Interviewer: The target is a type II toxin-antitoxin system RelE/ParE family toxin from Bacillales.

Target sequence: MVKIKWSLPAVKDLEEKCTYIAQDSNEYARMFAQRIIETIESVAVFPLSGRVAPEMKNETIGEKIYSNYRIIYQINNENIEIVRIIHNARELSKLDQ

Starting binder: NKKSELLEIYFDIFIYPKRTEPKDEEKEKEKKKDAEKIRKILVDAMNNPENYEEYKNILRDLLRKYLKKIKQ

This is the structural model for those sequences.
Amino acid sequence: MVKIKWSLPAVKDLEEKCTYIAQDSNEYARMFAQRIIETIESVAVFPLSGRVAPEMKNETIGEKIYSNYRIIYQINNENIEIVRIIHNARELSKLDQ
Amino acid sequence: NKKSELLEIYFDIFIYPKRTEPKDEEKEKEKKKDAEKIRKILVDAMNNPENYEEYKNILRDLLRKYLKKIKQ
């Protein structure tokens, strides 16, 4: 099984998303965090199950989608590093500009 | 699941109490400094699962101390 490494920016992204969701429901914020972790663990089992991020030119940068969020990860020799967790519609708009 | 438990402890310390306790800007900045320190501990814990119980105890102790502060 490939080792998962969390970057500081990815943990901050998860925190920010959960803070936003918790304004409406603490219970849903907890469920969201659990779903994100489960999705990331599926990448550890099948590292190539994600897609190459379309705005990236590097085949070692992958993405996995959960709901309206993109989990951006980098495939390394010894691990998969979770780089960012971004909102799909918002980040697509900013990246095109 | 060990990573999910760590995240719940972190959320209890830093995310959920913020919604119930508005404070002035100086105390908010001090809480941000504390959150940055604890976030680094959380990242280390998530990346070193063999040391999970030690990190879990550290995070729970911080939660206990924080809750005592807000109850006073």

Designer: All structures and changes in binding here are predictions, not measurements.

Interviewer: How does the binder fare with p.Ser4Ile + p.Ala35Lys?

Designer: It is far superior by the score and becomes the parent. In helix 1, Ser4 only grazes target Gln34 and Ile37, whereas the larger, hydrophobic isoleucine packs against both. In helix 2, Lys35 forms a salt bridge to target Glu15, where alanine had no stable contact. Either replacement could explain the gain.

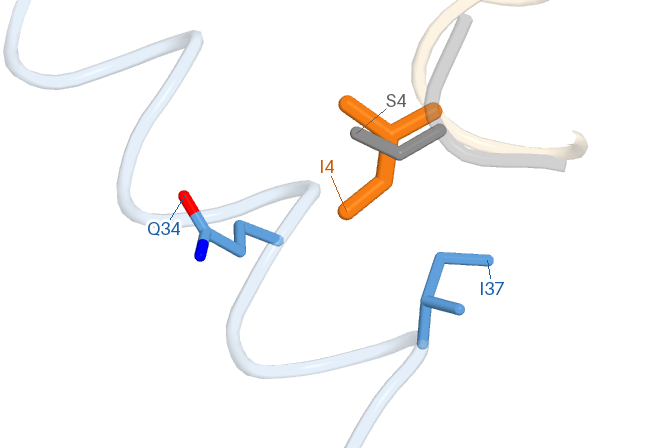
The p.Ser4Ile replacement beside target Gln34 and Ile37, with the old side chain gray, the new orange and target residues blue. Each close-up shows one of several predicted models, with close polar atoms joined by dashes; the text counts only contacts that most of the models share.

Interviewer: What about p.Asp12Asn + p.Met46Leu?

Designer: This mutant is more likely to bind, by the model, so both replacements stay. Neither Asp12 in the parent nor Asn12 holds a lasting contact. Leu46 packs on target Trp6 as methionine did, perhaps benefiting from being less flexible. Binder Ile15 also gains packing against target Glu15.

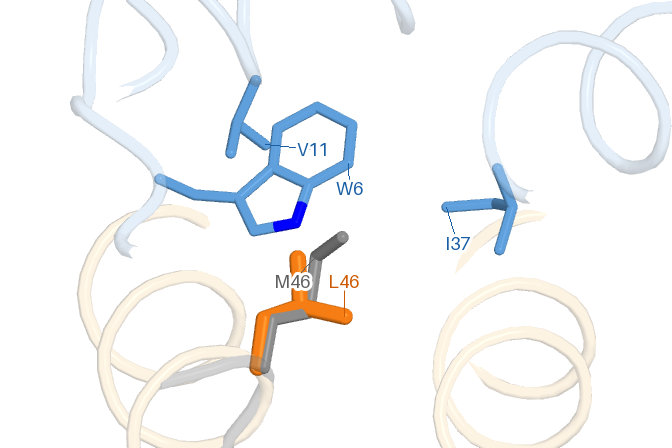
The p.Met46Leu replacement with target Trp6, Val11 and Ile37.

Interviewer: And p.Arg39Tyr + p.Leu42Ile, in helix 2?

Designer: Far inferior by the score, so the parent stands. Tyr39 still lies against target Leu8 and Lys12, but swaps arginine's salt bridge to target Glu15 for a hydrogen bond. The charge may matter. Position 42 only brushes target Val11 either way, while helix 1 loses some contacts and gains others.

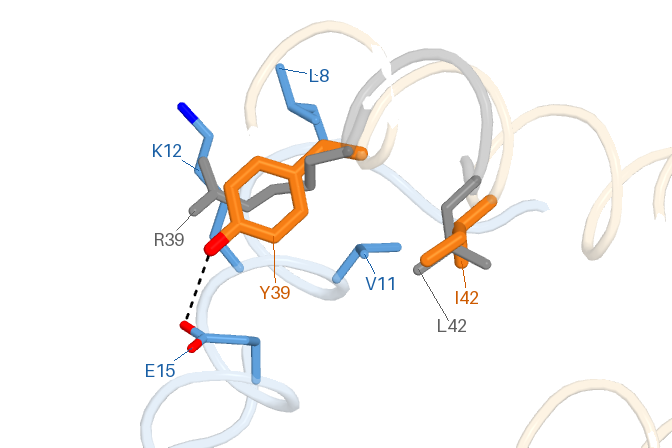
The p.Arg39Tyr + p.Leu42Ile replacements with target Leu8, Val11, Lys12 and Glu15.

Interviewer: What happens with p.Lys40Gln + p.Asn47Arg?

Designer: The model finds it much less likely to bind and cannot place it reliably. In the parent, Lys40 has no stable contact, but Asn47 packs on target Lys5 and Trp6 and hydrogen-bonds to the latter's backbone. A long, positive arginine may fit poorly against that strand.

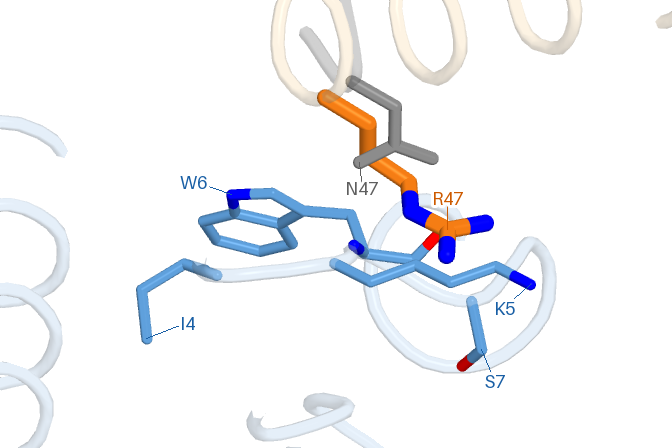
The p.Asn47Arg replacement, overlaid on the parent's pose, beside target Lys5 and Trp6.

Interviewer: How about p.Leu7Ala + p.Tyr10Trp, in helix 1?

Designer: It is far inferior by the score, with an uncertain pose. The parent's Leu7 rests on target Leu14 and Ile37, and its Tyr10 hydrogen-bonds to target Glu15. Alanine offers less hydrophobic surface and tryptophan lacks the hydroxyl, so either could be responsible.

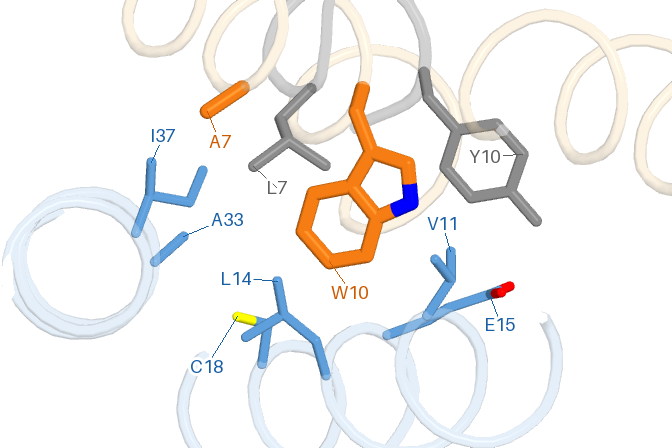
The p.Leu7Ala + p.Tyr10Trp replacements near target Leu14, Glu15 and Ile37.

Interviewer: What does p.Tyr10Glu + p.Val43Thr do?

Designer: Binding becomes much less likely, by the model. Glu10 loses tyrosine's hold on target Glu15, plausibly through charge repulsion. Thr43 keeps valine's contacts with target Leu8 and Val11 and adds Trp6, but brings a polar group to a hydrophobic patch. The pose shifts, and binder Ile4 and Leu7 lose packing.

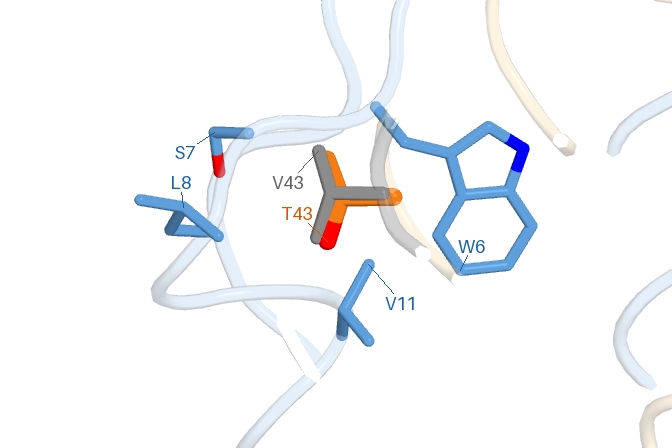
The p.Val43Thr replacement with target Trp6, Leu8 and Val11.

Interviewer: And p.Asn1Ser + p.Ile9Leu?

Designer: Superior by the score, and it becomes the parent. At the binder's N-terminus, serine gives up asparagine's hydrogen bond to target Glu41, while position 9 has no lasting contact before or after. The contacts do not explain the gain.

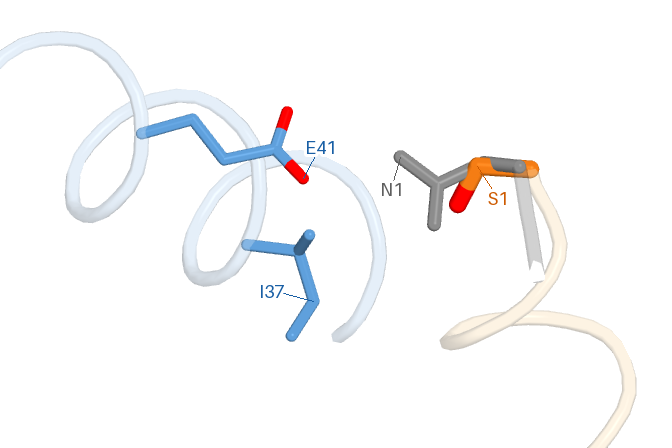
The p.Asn1Ser replacement near target Ile37 and Glu41.

Interviewer: What comes of p.Glu8Leu + p.Asn48Lys?

Designer: By the model, it is far less likely to bind. Leu8 packs on target Arg30 as glutamate did, and loop position 48 still makes no stable contact. Losing a negative charge near that arginine could be the cost.

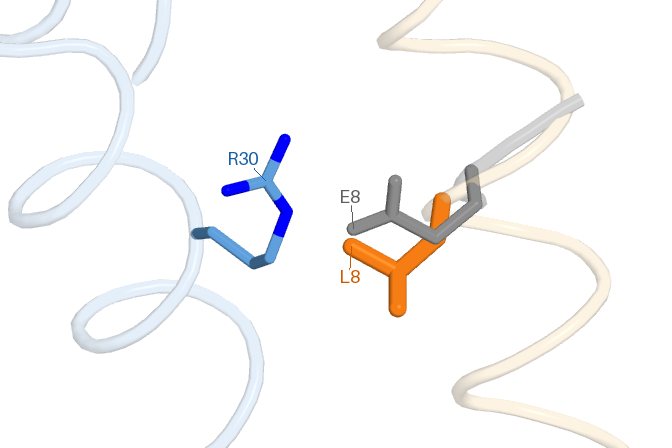
The p.Glu8Leu replacement beside target Arg30.

Interviewer: How does p.Tyr16Gly + p.Lys35Arg compare?

Designer: The score ranks it far inferior. In the binder's loop, Tyr16 packs on target Asn26 and hydrogen-bonds to it through its own backbone, whereas flexible glycine scarcely reaches it. Arg35 preserves the salt bridge to target Glu15, making the loop replacement the likelier cause.

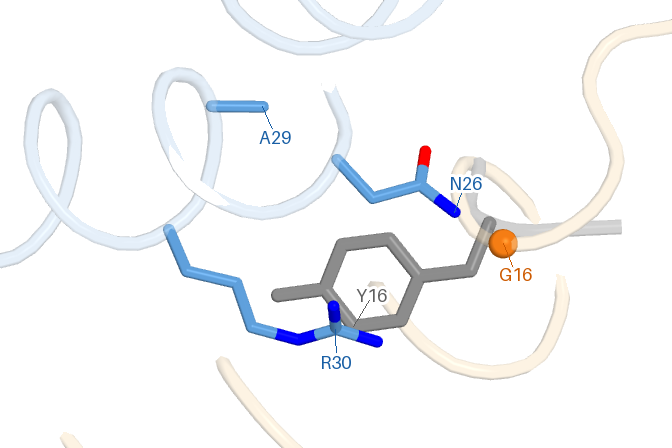
The p.Tyr16Gly replacement with target Asn26, Ala29 and Arg30.

Interviewer: What about p.Tyr10Phe + p.Phe11Ala?

Designer: It is much less likely to bind, by the model. Phe10 spreads across target Leu14, Glu15, Cys18 and Ala33 but cannot make tyrosine's hydrogen bond. Ala11 loses phenylalanine's packing on target Cys18 and Ala33. Apparently the neighbouring ring cannot compensate.

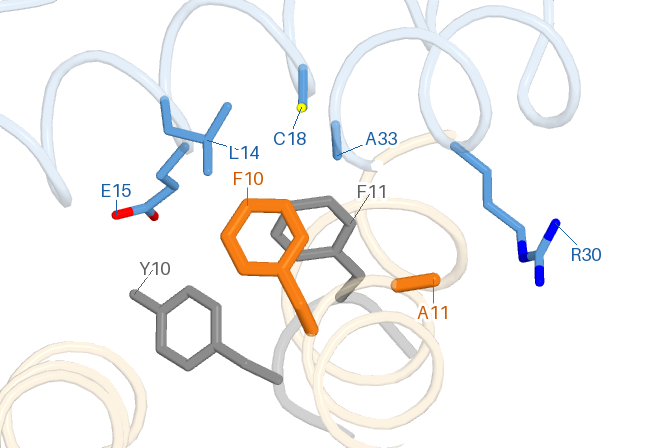
The p.Tyr10Phe + p.Phe11Ala replacements with target Leu14, Glu15, Cys18 and Ala33.

Interviewer: And p.Tyr10Phe + p.Asp44Glu?

Designer: Also far inferior by the score. Phe10 packs on target Leu14 and Glu15, again without the hydrogen bond. Binder Phe11 is retained, and position 44 has no stable contact in either form. That points to tyrosine's hydroxyl, though it is not isolated.

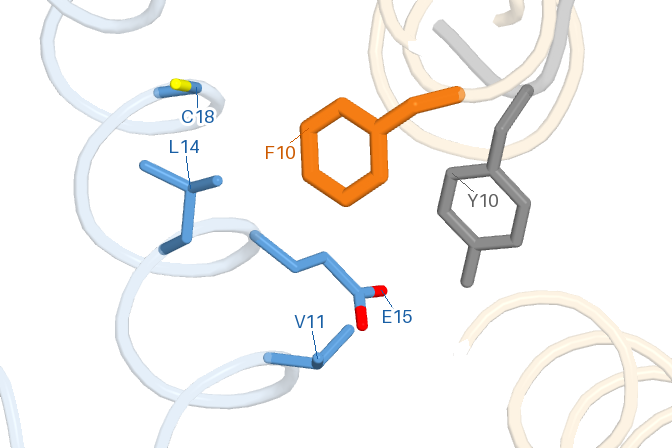
The p.Tyr10Phe replacement with target Leu14 and Glu15.

Interviewer: What happens with p.Arg39Ile + p.Val43Leu?

Designer: The model makes binding far less likely. Short, uncharged Ile39 loses the salt bridge to target Glu15 and only skims target Leu8 and Lys12. Leu43 extends valine's contacts to target Trp6 and Ser7, seemingly without making up the loss.

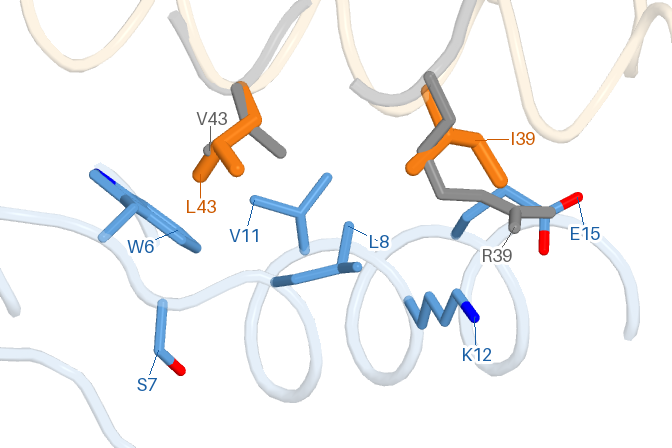
The p.Arg39Ile + p.Val43Leu replacements with target Trp6, Leu8, Lys12 and Glu15.

Interviewer: How about p.Lys3Ala + p.Lys35Ala?

Designer: Inferior by the score, though less severely. Ala3 still packs on target Ile37, but Ala35 gives up the salt bridge to target Glu15. This fits Lys35 contributing to the earlier gain, although Lys3 may matter too.

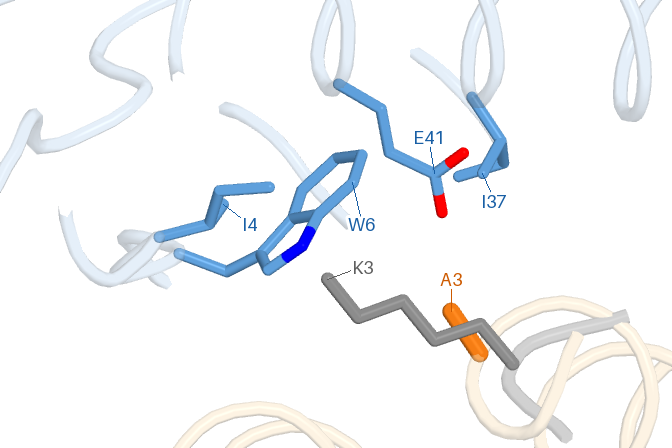
The p.Lys3Ala replacement near target Ile37 and Glu41.

Interviewer: And p.Phe14Leu + p.Lys27Glu?

Designer: It is far less likely to bind, by the model. Neither position steadily contacts the target before or after, yet binder Tyr16 loses its backbone hydrogen bond to target Asn26. An effect on the binder's own shape is possible, but the contacts leave the cause unclear.

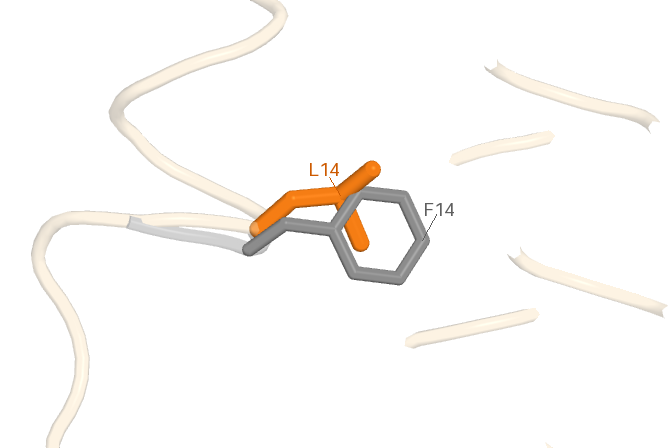
The p.Phe14Leu replacement, with no target residue close enough to draw.

Interviewer: What does p.Glu8Thr + p.Arg39Ile give?

Designer: A far inferior mutant by the score. Thr8 loses contact with target Arg30, and Ile39 again forfeits the salt bridge to target Glu15. Binder Arg39 sits near the positive target Lys12, but removing that like-charge pairing does not appear to compensate.

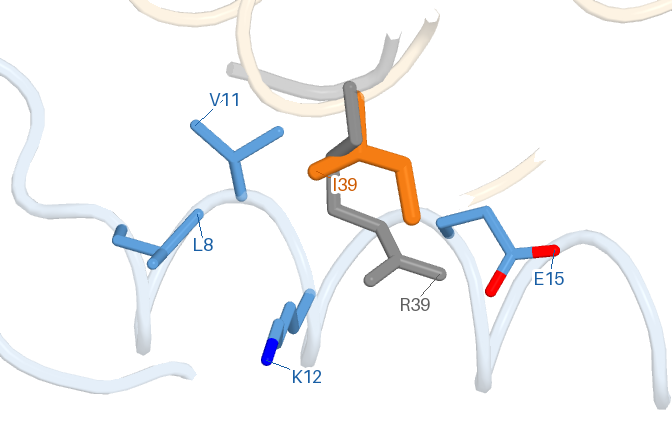
The p.Arg39Ile replacement with target Leu8, Val11, Lys12 and Glu15.

Interviewer: What about p.Glu8Lys + p.Phe11Ile?

Designer: Binding is much less likely, by the model. Lys8 leaves target Arg30, perhaps repelled, and hydrogen-bonds to target Gln34. Ile11 keeps phenylalanine's contacts with target Cys18 and Ala33 and adds Leu14, but binder Tyr16 loses its hold on target Asn26. The replacements' effects cannot be separated.

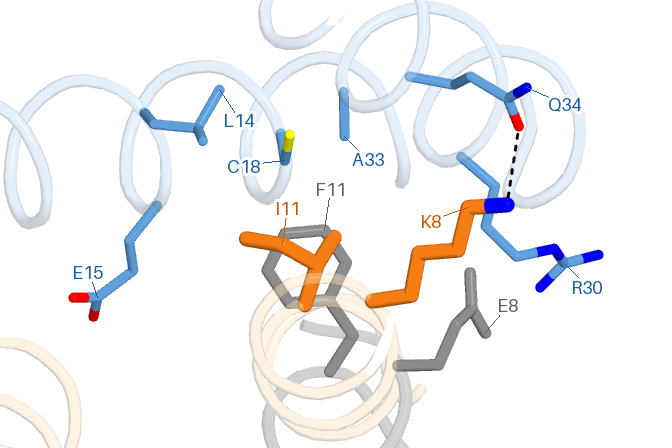
The p.Glu8Lys + p.Phe11Ile replacements with target Cys18, Arg30, Ala33 and Gln34.

Interviewer: Which design is best overall?

Designer: The one carrying p.Asn1Ser + p.Ser4Ile + p.Ile9Leu + p.Asp12Asn + p.Ala35Lys + p.Met46Leu. It is far superior to the starting binder by the score, with a confidently predicted interface.

Final binder: SKKIELLELYFNIFIYPKRTEPKDEEKEKEKKKDKEKIRKILVDALNNPENYEEYKNILRDLLRKYLKKIKQ

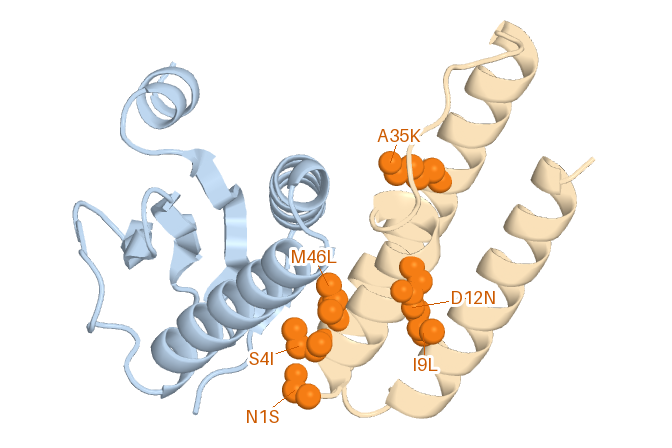
The final complex, with the target pale blue, the binder pale orange and side chains that differ from the start as orange spheres.

Interviewer: What does this target want from a binder?

Designer: Since replacements come in pairs, individual preferences are inferences. The predictions favor surrounding target Glu15 with a hydrogen bond from binder Tyr10 and positive charges from Lys35 and Arg39.

They also favor substantial hydrophobic side chains along binder helix 1: Ile4 and Leu7 against target Ile37, and Phe11 against target Cys18 and Ala33. Binder Glu8 suits target Arg30, and Tyr16 holds the loop against target Asn26. On helix 2, Val43 covers target Leu8 and Val11, while Leu46 and the small, polar Asn47 meet target Trp6.

They argue against removing the binder's hydroxyl at position 10 or its charges at 8, 35 and 39, shrinking 7, 11 or 16, and placing arginine at 47. Extra contacts alone do not ensure better predicted binding, and even positions without direct contact call for care.